# Reshaping a minibinder for a lasso peptide B2 protein

The surface covered here belongs to a bacterial lasso peptide biosynthesis B2 protein. It combines nonpolar side chains on strands with neighbouring loops that carry prolines and charged residues. A 65-residue helical minibinder lies across it.

Target sequence: MDNAMDAPTTPLPMTTKLRIAARVWLSFLRVVLRDPREPLPQFVARLGRVAPQRTERIAPIRLKGAVLRILRLGPWRPTCLANALVLYRLLHEQGDPAELVIGLPLAARDHQAHAWVELDGQDLGPFPGRQHSALARFS

Starting binder: MDEEYEIYYRYFMGKGGSPEFKRFAERAKRADKEEAKRIGREFIKKQTPETVEAVVIFLAALLSR

All structures and outcomes come from computational prediction, with nothing measured. Each variant makes substitutions in the best binder so far, called the template. Residues belong to the binder unless marked as the target's.

## Variant 1

Problem: Loop residue Q47 forms a backbone-to-backbone hydrogen bond with target L40, and E50 in helix 4 forms a salt bridge with target R34. After Q47->F + E50->R, how well does the binder bind?

Solution: Probably about as well as before, so the template stays. F47 keeps the backbone bond, which needs no particular side chain. R50 only grazes target R34, suggesting that the salt bridge is dispensable.

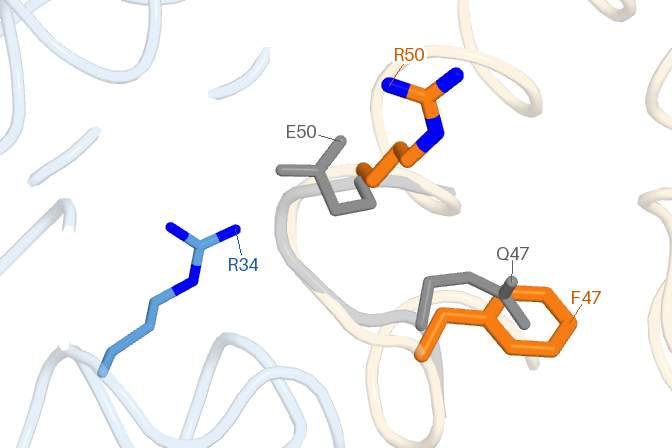
Q47->F + E50->R near target R34, with old side chains gray, new ones orange and target residues blue. These views use one predicted model apiece and draw its polar contacts as dashes; the text counts only contacts that most of the models share.

## Variant 2

Problem: R41 in helix 3 packs against target L135 and hydrogen-bonds to its backbone. In helix 4, V56 touches target L104 and A113, while A61 brushes target A108. How does R41->K + V56->H + A61->F compare with the template?

Solution: It is predicted to bind far worse, with no reliable pose. Histidine may be too bulky and polar for valine's site, though any of the three could be responsible.

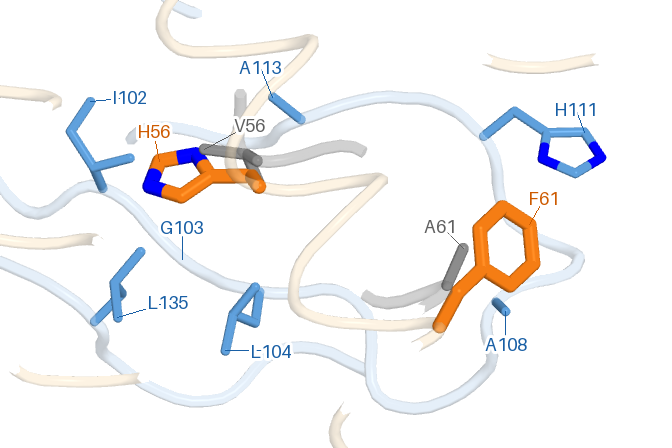
V56->H + A61->F, overlaid on the template's pose, near target L104, A108 and A113.

## Variant 3

Problem: R41 and E50 hold target L135 and R34, respectively. Does R41->D + E50->N make the binder less effective?

Solution: Yes, predicted binding weakens. N50 hydrogen-bonds to target R34 and K45 gains packing against target F138, but D41 hardly reaches target L135. Losing arginine's long reach and hydrogen bond is the likely cost.

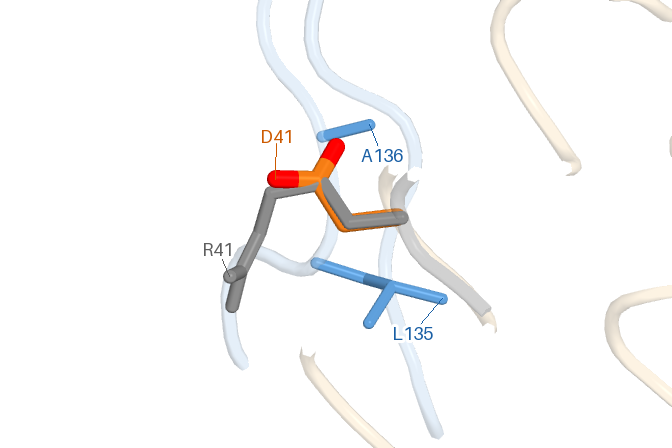
R41->D beside target L135 and A136.

## Variant 4

Problem: K45 in helix 3 skims target F138, loop residue T48 rests on target R37, and S64 in helix 4 grazes target A108. Does K45->R + T48->S + S64->T favour binding or disfavour it?

Solution: The prediction disfavours it. R45 packs against target F138 and T64 remains peripheral, while S48 loses the contact with target R37. Threonine's methyl group may help seat the loop.

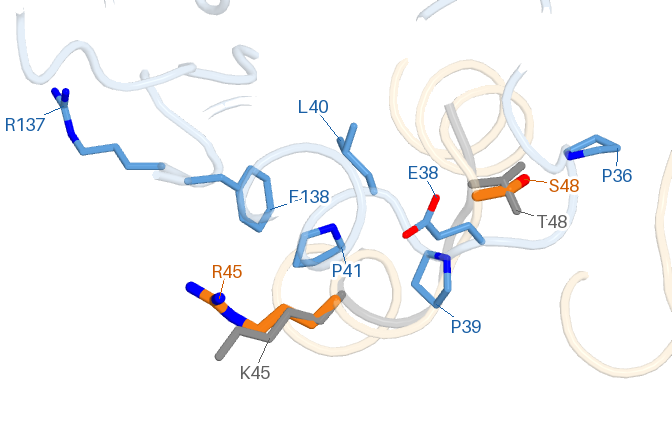
T48->S + K45->R near target P36, E38, P39, L40 and F138.

## Variant 5

Problem: E4 in helix 1 lightly touches target A108, R109 and H111, and I44 in helix 3 packs against target F138. If we introduce E4->F + I44->F, what happens to binding?

Solution: Predicted binding falls sharply, and the placement becomes uncertain. A ring may not fit where isoleucine does, although F4 could also contribute.

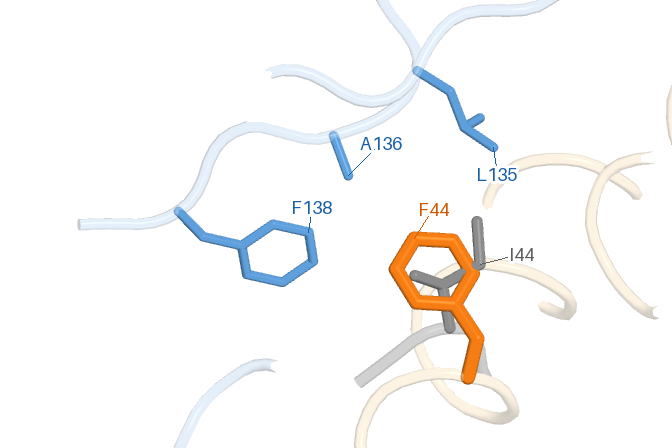
I44->F beside target L135, A136 and F138.

## Variant 6

Problem: T48 meets target R37, V56 meets target L104 and A113, and A60 in helix 4 sits against target P105. After T48->Y + V56->L + A60->W, how well does the binder bind?

Solution: Probably far less well, and no convincing pose emerges. All three substitutions enlarge residues already touching the target, so crowding is plausible.

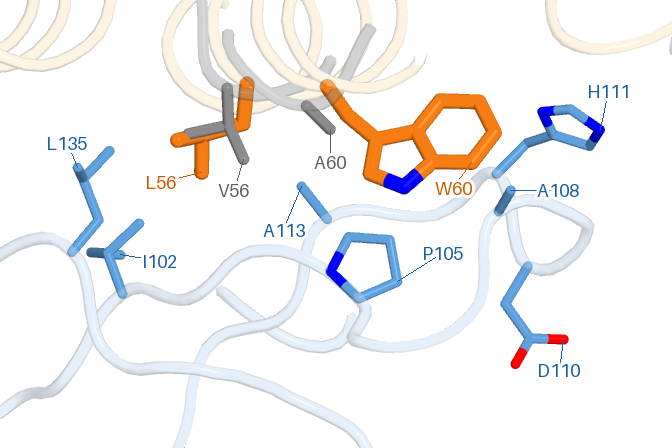
A60->W + V56->L near target I102, P105, H111 and A113.

## Variant 7

Problem: K37 in helix 3 lies against target L104, K45 skims target F138, and T48 contacts target R37. How does K37->N + K45->R + T48->A compare with the template?

Solution: Modelled binding is much worse, without a dependable pose. Shortening K37 and T48 may strip nonpolar packing from two separate spots.

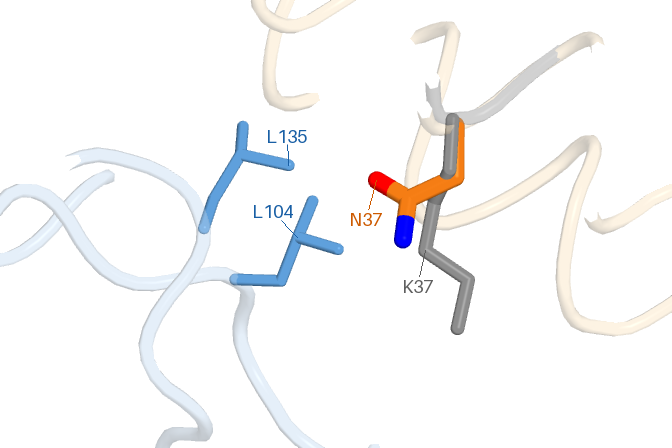
K37->N, overlaid on the template's pose, near target L104 and L135.

## Variant 8

Problem: K45 and A61 only brush the target, near its F138 and A108, while E50 pairs with target R34. Does K45->Q + E50->P + A61->K make the binder less effective?

Solution: No, it is predicted to be more effective and becomes the template. Q45 packs against target F138, K61 grazes target R109, and the unchanged S64 settles onto target A108. P50 gives up the salt bridge but may stiffen the start of helix 4, a position that often suits proline. Which substitution helps is unresolved.

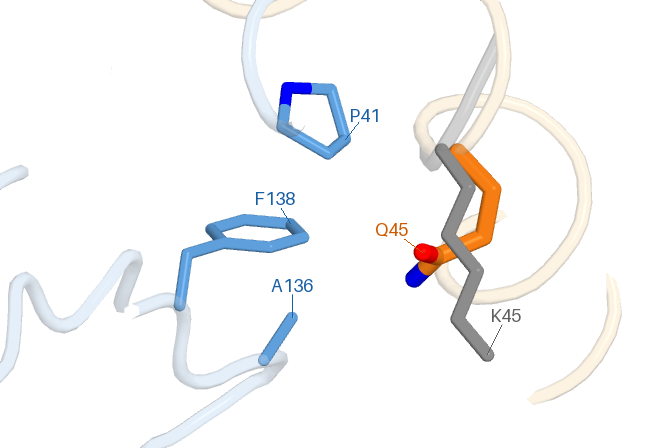
K45->Q near target P41, A136 and F138.

## Variant 9

Problem: R41 bonds to the backbone of target L135, I44 contacts target F138, and P50 skims target R34. Does R41->Q + I44->W + P50->D favour binding or disfavour it?

Solution: The prediction strongly disfavours it and yields no trustworthy pose. Shortening R41 and enlarging I44 both echo earlier losses, but their effects cannot be separated from that of removing the proline.

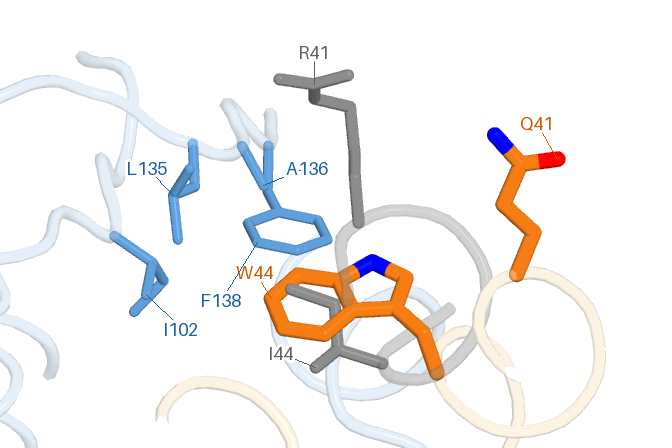
I44->W + R41->Q near target I102, L135 and F138.

## Variant 10

Problem: I44 and Q45 both lean on target F138. With I44->E + Q45->V, what happens to binding?

Solution: It is expected to drop steeply, with no clear placement. Glutamate would put a charge against a nonpolar surface, and valine is less comfortable in a helix than glutamine.

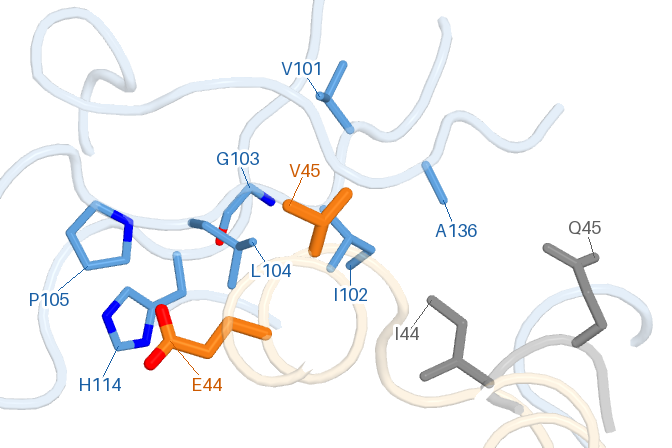
I44->E + Q45->V, overlaid on the template's pose, with target I102, L104 and A136.

## Variant 11

Problem: R23 in helix 2 has no lasting target contact, and K46 in helix 3 grazes target P39. V56 now only skims target I102, G103, L104 and H114. After R23->E + K46->T + V56->A, how well does the binder bind?

Solution: Probably about as well, so the template stays. E23 remains out of contact, T46 and A56 touch lightly, and L59 gains packing against target L135. Position 56 seems to tolerate a smaller side chain.

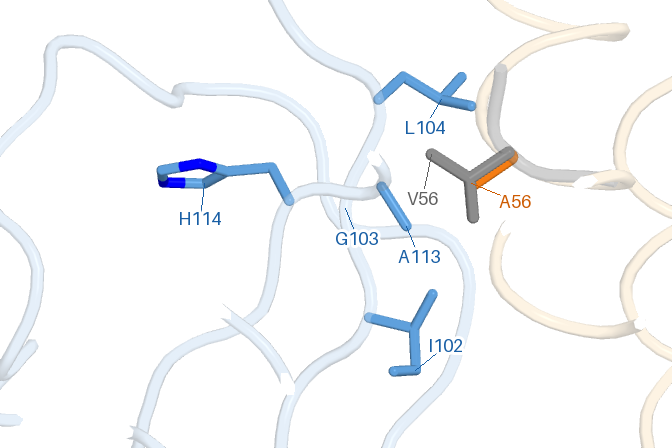
V56->A near target I102, G103, L104 and H114.

## Variant 12

Problem: E4 now lacks a steady target contact, while T48 still rests on target R37. How does E4->Y + T48->I compare with the template?

Solution: It is predicted to bind far worse, and its pose is unreliable. Every variant replacing T48 has lost ground, hinting that both threonine's size and its hydroxyl matter, though none changes it alone.

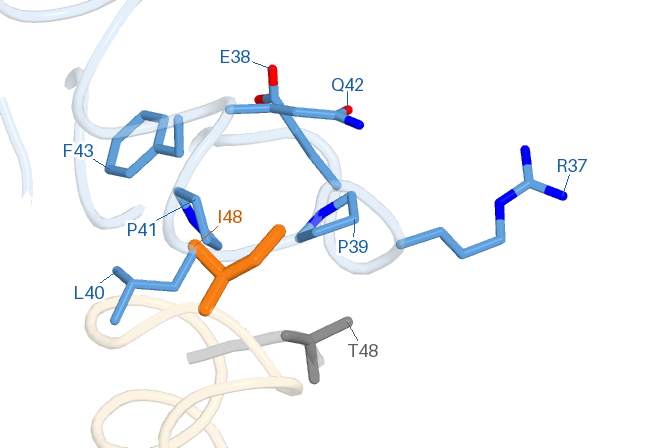
T48->I, overlaid on the template's pose, beside target R37, E38, P39 and L40.

## Variant 13

Problem: In helix 4, L59 lightly touches target L104 and L135, and K61 brushes target R109. Does L59->Q + K61->S make the binder less effective?

Solution: Yes, much less so in the prediction. The binder shifts, Q45 loses its packing against target F138, and S61 has no lasting contact. Q59 still grazes both target leucines, but its polar amide probably suits them poorly.

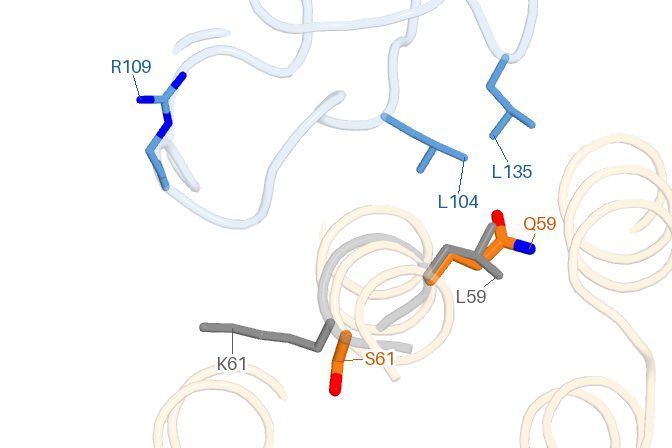
L59->Q + K61->S near target L104, R109 and L135.

## Variant 14

Problem: Along helix 4, V56 skims the strand around target G103, I57 packs against target H111, and L63 grazes target L104. Does V56->D + I57->H + L63->V favour binding or disfavour it?

Solution: The prediction heavily disfavours it, and no credible pose remains. Charge and polarity on this largely nonpolar helix face are the likely trouble.

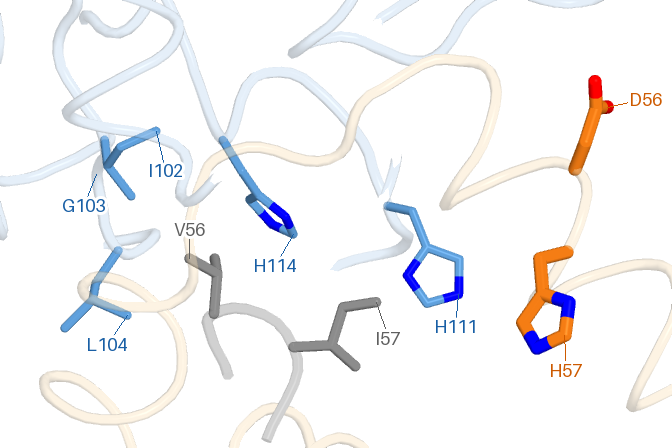
V56->D + I57->H, overlaid on the template's pose, near target G103, L104 and H111.

## Variant 15

Problem: Neither E4 nor Y8 in helix 1 touches the target consistently. If we introduce E4->D + Y8->Q, what happens to binding?

Solution: Predicted binding stays put, as does the template. Neither new residue makes a steady contact, which probably explains the tolerance.

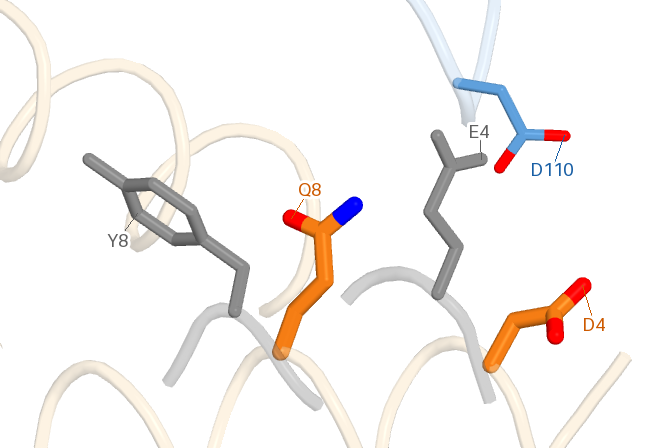
E4->D + Y8->Q with target D110.

## Variant 16

Problem: K46 grazes target P39. E53 in helix 4 hydrogen-bonds to target T79 and packs against target T79 and L81. After K46->T + E53->M, how well does the binder bind?

Solution: Probably better, and this becomes the template. T46 still only grazes target P39, while M53 packs against target L81, A113 and H114. Y5 now hydrogen-bonds to target T79, and D2 to the backbone of target C80. Flexible, nonpolar methionine plausibly suits this site better than a carboxylate. It is the likelier contributor, since K46->T also appears in the neutral variant 11, but it is never tried alone.

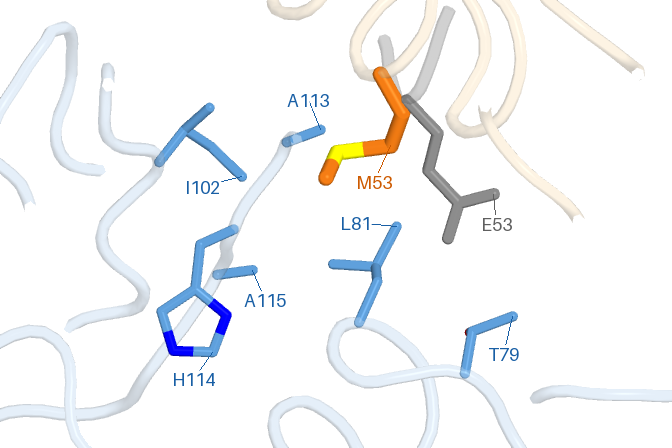
E53->M among target T79, L81, A113 and H114.

## What the predictions favour

Variant 16 is the best design, with a confidently modelled interface and much better predicted binding than the start. It carries K45->Q + K46->T + E50->P + E53->M + A61->K.

Final binder: MDEEYEIYYRYFMGKGGSPEFKRFAERAKRADKEEAKRIGREFIQTQTPPTVMAVVIFLAKLLSR

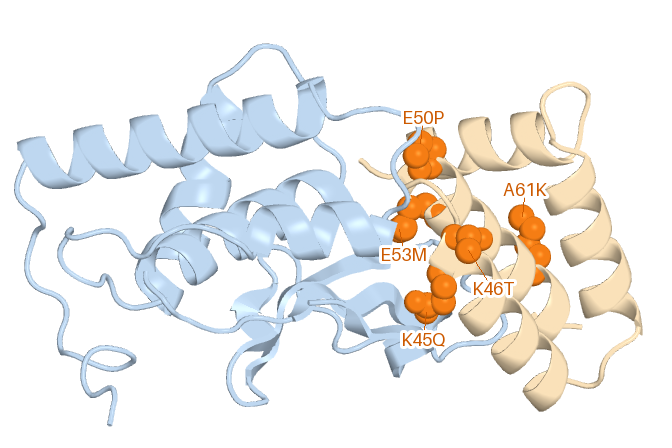
The final complex, with the target pale blue, the binder pale orange and the side chains that differ from the start as orange spheres.

The predictions favour a close-fitting, nonpolar face on helix 4. V52 meets target L40 and I102, M53 covers target L81, V56 and I57 meet target A113, and small A60 sits against target P105. At the edges, K61 and S64 engage target H111, while D2 and Y5 hydrogen-bond around target T79 to L81.

In helix 3, they favour long side chains at K37 and R41, reaching target L104 and L135, and a medium-sized aliphatic I44 against target F138. The following turn does best with T48 against target R37 and a backbone bond from position 47 to target L40. The salt bridge to target R34 appears optional.

Although grouped substitutions leave individual causes uncertain, the predictions argue against shortening R41, replacing T48, adding bulk at 44, 56 or 60, and placing polar or charged groups at 44, 56, 57 or 59.